Scientist: How can a nanobody cover greasy helical surfaces while also accommodating the charged arginines beside them? That is the problem at this site on a CBS domain-containing protein from unclassified Candidatus Omnitrophota.

The target sequence is: MKIKCPYCGHENIAGADHCDKCLHSFTQKDLPTPGKDKVQKLIMTETVSNFISKIPPIIVSPETSVQEVIDKMQALPMKGCVLICNSKKKLLGIASIRDILLKVAGIVDEKKRNTFPVKNILTPNPECLDKDAPLSFALHKMFIGRFRHVPVLDNGVPIGVVSTRDIIEYFNKKK

The starting nanobody is: QVQLQESGGGLVQAGGSLRLSCAASGNTLSTYFMGWYRQAPGKEREFVAAIILGVLPFYADSVKGRFTISRDNAKNTVYLQMNSLKPEDTAVYYCASDPGEYWGQGTQVTVSS

Colleague: Every structure and outcome here is computed, so treat each as a plausible estimate rather than a measurement.

Scientist: What does F33L do in the nanobody's CDR1 loop?

Colleague: It gives a predicted loss. F33 rests against target F143, and the mutant has no reliable pose, so its contacts cannot tell us why. The starting design remains the current lead.

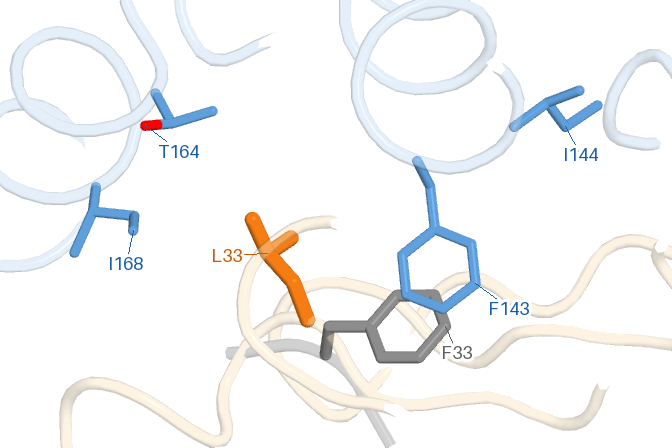
F33L near target F143, I144, T164 and I168, with the old side chain gray, the new orange and the target blue. Dashes in these pictures mark polar contacts in a single prediction; some don't hold up in repeat predictions, and the text doesn't count them.

Scientist: And P57T+P99V?

Colleague: Predicted binding is improved, and both mutations are kept. In CDR3, P99 touches target F143 and R146; valine gives up a backbone hydrogen bond to R146 but also reaches M142, R148 and T164. Position 57 in CDR2 goes from glancing contact to nothing steady. Valine's broader packing is the likelier cause, though neither mutation is tested alone.

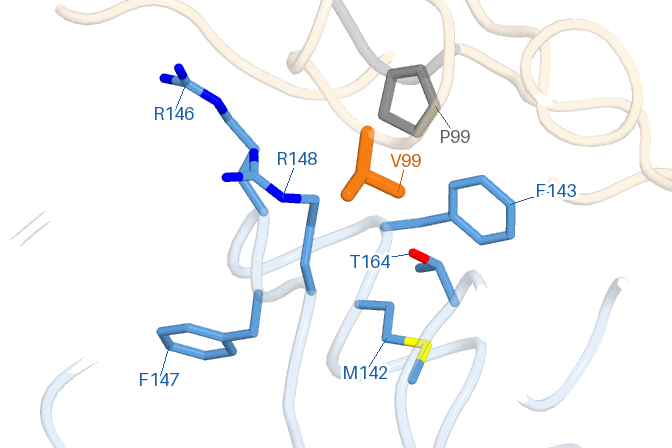
P99V among target M142, F143, R146, R148 and T164.

Scientist: What about Y32S+A50K?

Colleague: That is a large predicted loss, with no dependable pose. Y32 lies against target I168, and A50 against target F143. Serine may remove useful packing, while lysine may force a long, charged chain against an aromatic ring.

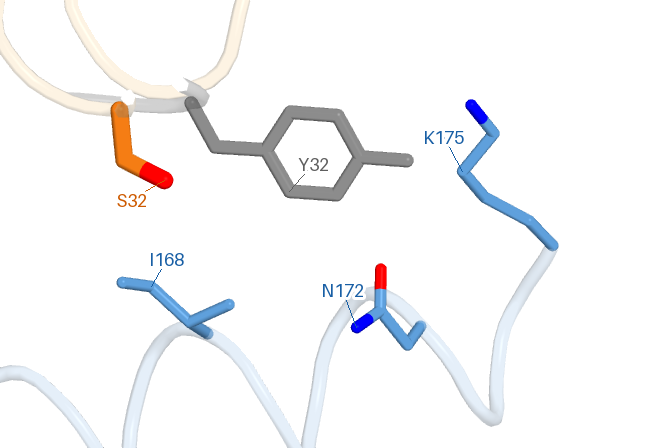
Y32S beside target I168, N172 and K175.

Scientist: How does S30E fare?

Colleague: It is expected to help, and joins the current lead. Serine only grazes target R165, whereas the longer, negatively charged glutamate forms a salt bridge with it. That pairing probably explains the gain, though contacts elsewhere also rearrange.

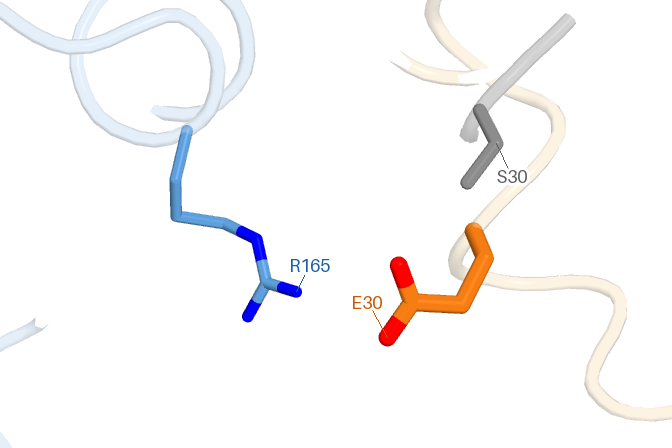
S30E beside target R165.

Scientist: What happens with F33V+V99Y?

Colleague: The modelled interaction gets much weaker, and no convincing pose emerges. F33 and V99 both touch target F143 and T164. Shrinking one may leave a gap, while enlarging the other may crowd the same patch.

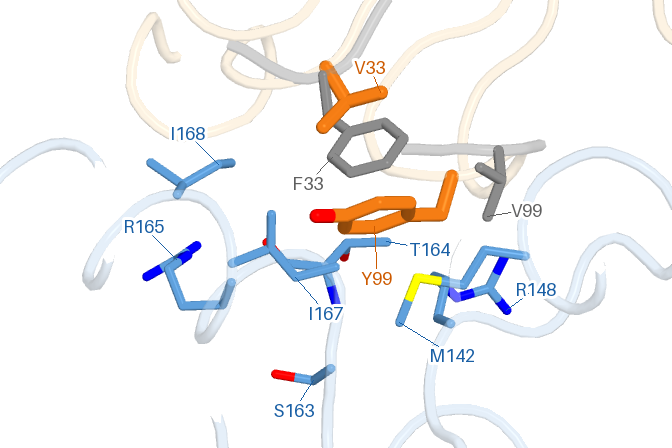
F33V+V99Y laid onto the earlier pose, near target M142, R148, T164 and I168.

Scientist: And Y32V+F33Y?

Colleague: This mutant is far inferior by the score and cannot be placed reliably. Both original rings contact target I168. Valine has less reach, and tyrosine's hydroxyl may be costly to bury in largely nonpolar surroundings; either could be responsible.

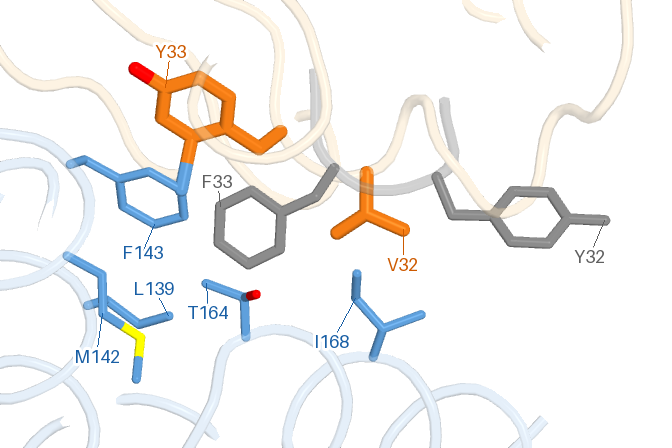
Y32V+F33Y near target L139, F143, T164 and I168.

Scientist: What of A50D+L53Y?

Colleague: Predicted binding is sharply reduced, leaving the pose uncertain. A50 meets target F143, and L53 meets target I168 and F171. Burying aspartate's charge is a plausible penalty, but the bulkier tyrosine may contribute.

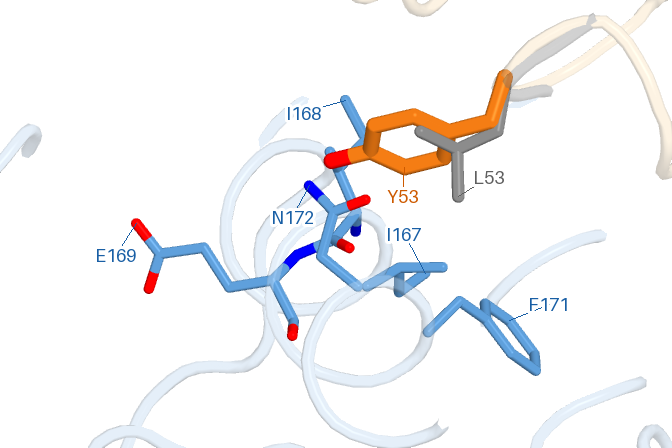
L53Y laid onto the earlier pose, near target I168, F171 and N172.

Scientist: Suppose the pair is L53Y+E101Y?

Colleague: It is expected to hurt considerably. Y53 keeps target F171, loses I168, touches K175 and hydrogen-bonds to N172. Y101 still lies against target R98 and R148, but lacks glutamate's salt bridges to them. Losing those charge pairs may outweigh the new contacts.

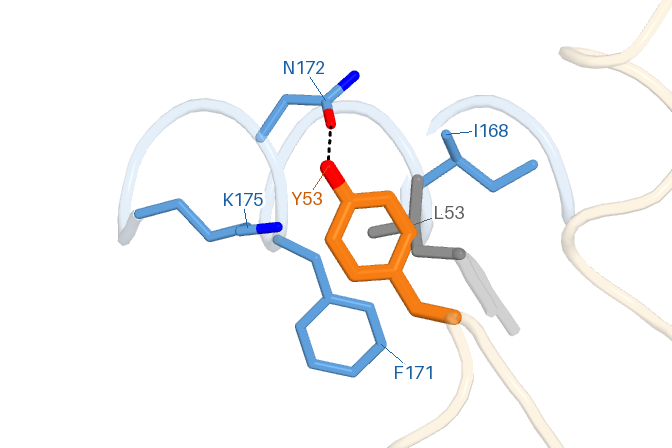
L53Y with target I168, F171, N172 and K175.

Scientist: What does F33L+L56Y give?

Colleague: A large predicted gain, making it the current lead. L33 retains phenylalanine's contacts with target F143, T164 and I168. Where L56 touches target Q40 and F171, the broader tyrosine spreads over P32, Q40, I43 and M44. The pose shifts, bringing binder Y32 against target F171 and N172. Since F33L alone is unfavorable in the starting design, tyrosine may drive the gain, or leucine may suit this altered setting.

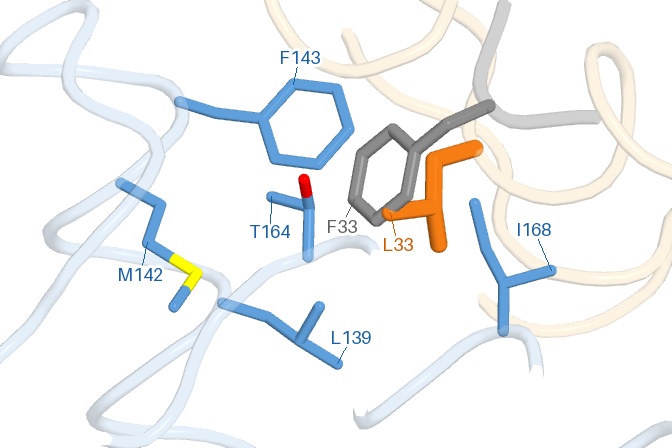
F33L among target L139, M142, F143, T164 and I168.

Scientist: How about Y56W+F58E?

Colleague: Predicted binding falls steeply, and the pose moves. Tryptophan trades target Q40 for L31 and S136. At binder position 58, glutamate hydrogen-bonds to target H140 but loses phenylalanine's contact with L139. A charge against target F143 may cost more than that bond returns, though tryptophan's bulk could also matter.

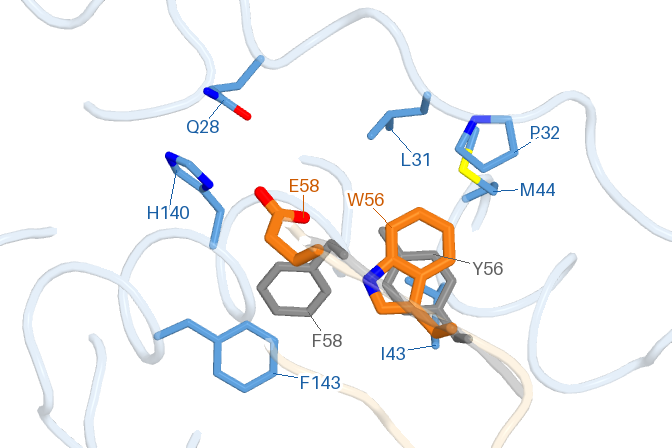
Y56W+F58E near target P32, I43, M44, H140 and F143.

Scientist: And E30Y+Y56L?

Colleague: The modelled interaction becomes far weaker. Y30 touches target R165 without a salt bridge, and L56 keeps target I43 and M44 but loses P32 and Q40. Both the missing charge and the smaller footprint plausibly contribute.

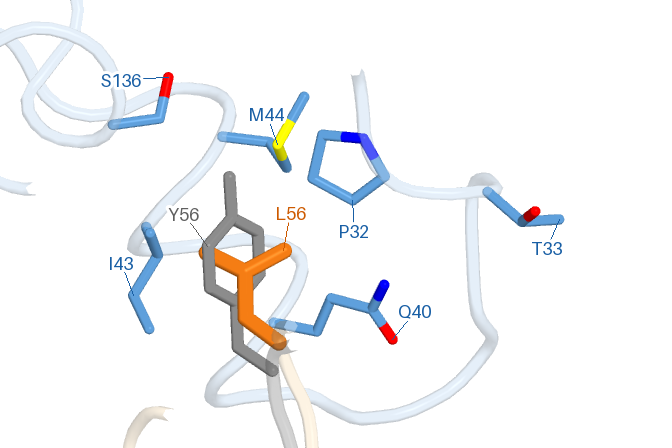
Y56L beside target P32, Q40, I43 and M44.

Scientist: What does L33I change?

Colleague: It brings a predicted loss. Isoleucine keeps target F143 and I168 but loses T164, and binder Y32 and Y56 shed contacts too. The side chains are isomers, so branching nearer the backbone probably fits less well here.

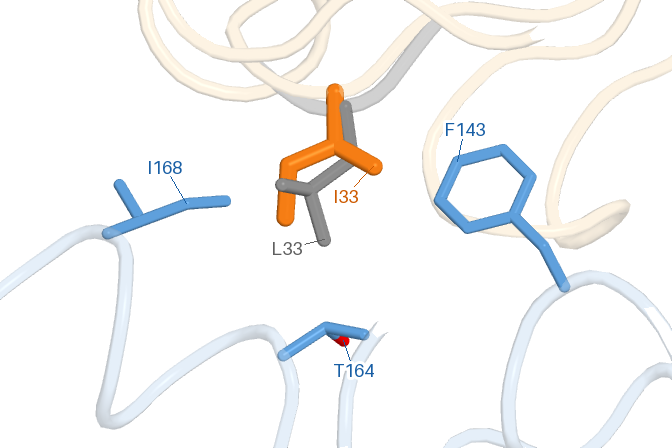
L33I with target F143, T164 and I168, the old binder laid onto the new pose.

Scientist: And L29V?

Colleague: Predicted binding is essentially unchanged, so leucine stays. It sits against target I168 and N172, which the shorter valine merely brushes. Those contacts seem to contribute little.

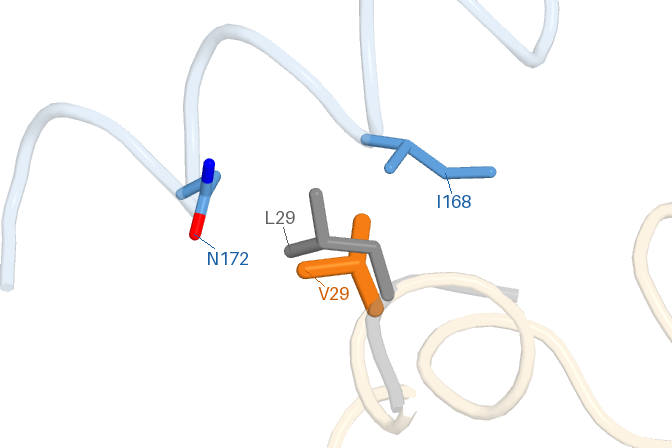
L29V beside target I168 and N172.

Scientist: What comes of L29S+I52D?

Colleague: A large predicted loss, without a trustworthy pose. I52 nestles against target I43, L139 and F143, where aspartate would shed water without finding a countercharge. Since position 29 tolerates valine, I52D is the stronger suspect, although serine's effect is not separated.

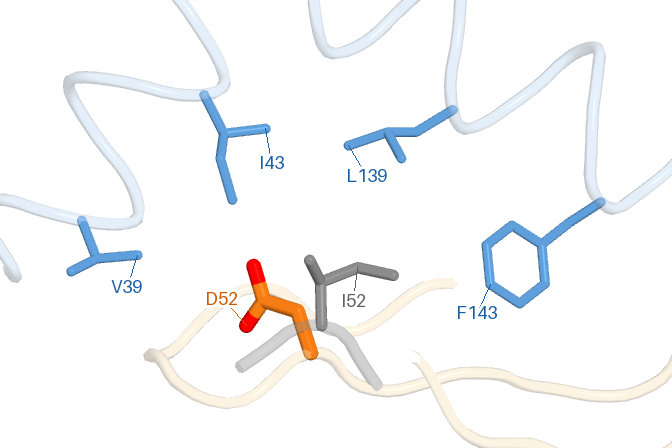
I52D laid onto the earlier pose, near target V39, I43, L139 and F143.

Scientist: How does V99W+E101D compare?

Colleague: It is far inferior by the score, with no settled placement. V99 fits against target M142, F143, R146 and T164, where tryptophan may be too large. Aspartate keeps E101's charge but may fall short of its salt-bridge partner, target R148.

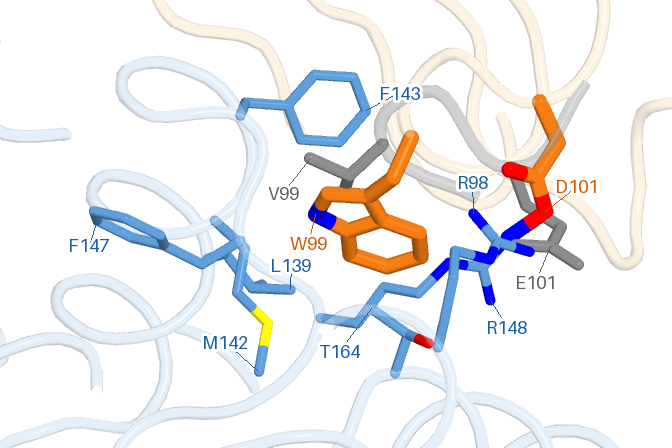
V99W+E101D near target M142, F143, R148 and T164.

Scientist: What about L29R+D98G?

Colleague: Predicted binding stays about level, and neither mutation is kept. Arginine retains target I168 but not N172. Glycine gives up D98's hydrogen bond to target T164 and salt bridge with R165. The pose shifts, and a new hydrogen bond from binder G100's backbone to target R148 may compensate.

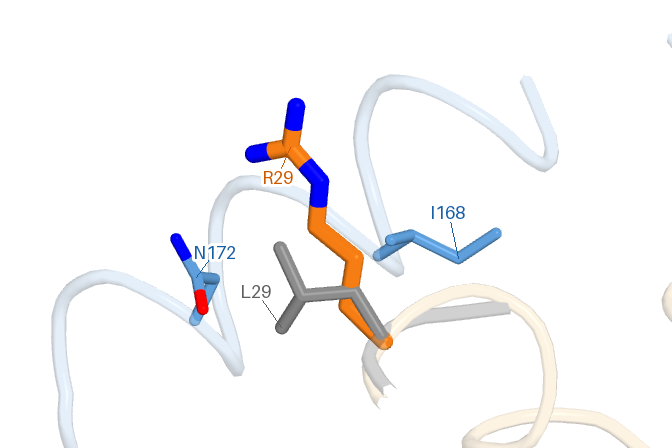
L29R with target I168 and N172, the old binder laid onto the new pose.

Scientist: And E30Y+F58L?

Colleague: That is expected to hurt. L58 keeps phenylalanine's partners, target L139, H140 and F143, but Y30 finds no stable contact. Target R165 loses its salt bridges to both binder positions 30 and 98, a likely cause, though leucine may also fill its space less well.

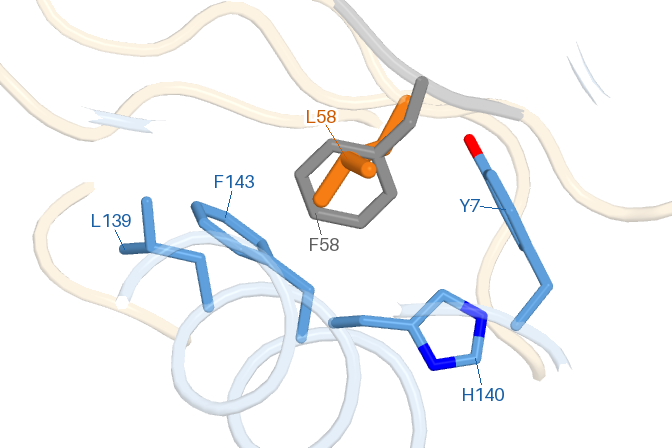
F58L with target L139, H140 and F143, the old binder laid onto the new pose.

Scientist: Which design is best overall?

Colleague: The one carrying S30E+F33L+L56Y+P57T+P99V, with a large predicted gain over the start and a confidently modelled interface.

Its sequence is: QVQLQESGGGLVQAGGSLRLSCAASGNTLETYLMGWYRQAPGKEREFVAAIILGVYTFYADSVKGRFTISRDNAKNTVYLQMNSLKPEDTAVYYCASDVGEYWGQGTQVTVSS

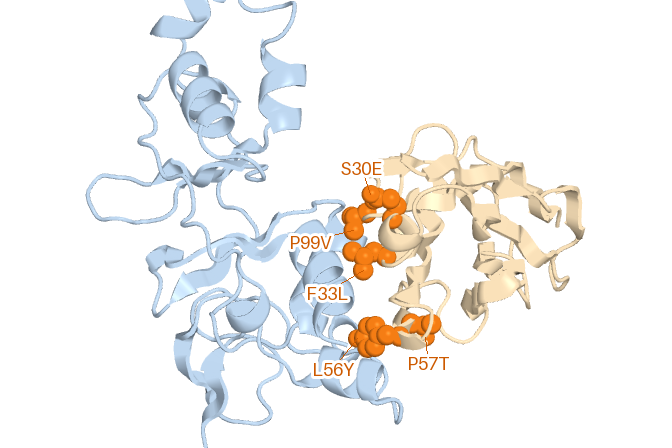
The final complex, target pale blue and binder pale orange, with side chains that differ from the start as orange spheres.

Scientist: So what does this target want from a binder?

Colleague: The predictions favor a closely fitted nonpolar center, with binder L33, A50, I52, F58 and V99 around target F143. Tyrosines flank it: Y56 over target P32, Q40, I43 and M44, and Y32 along target I168, F171 and N172. They also favor glutamates at binder positions 30 and 101, paired with target R165 and R148, while binder position 29 is more forgiving.

Much of the evidence comes from paired mutations, so individual preferences are tentative. Still, the predictions argue against charges at binder positions 50, 52 and 58, large rings at 53 and 99, small side chains at 32, branching near the backbone at 33, and giving up either glutamate.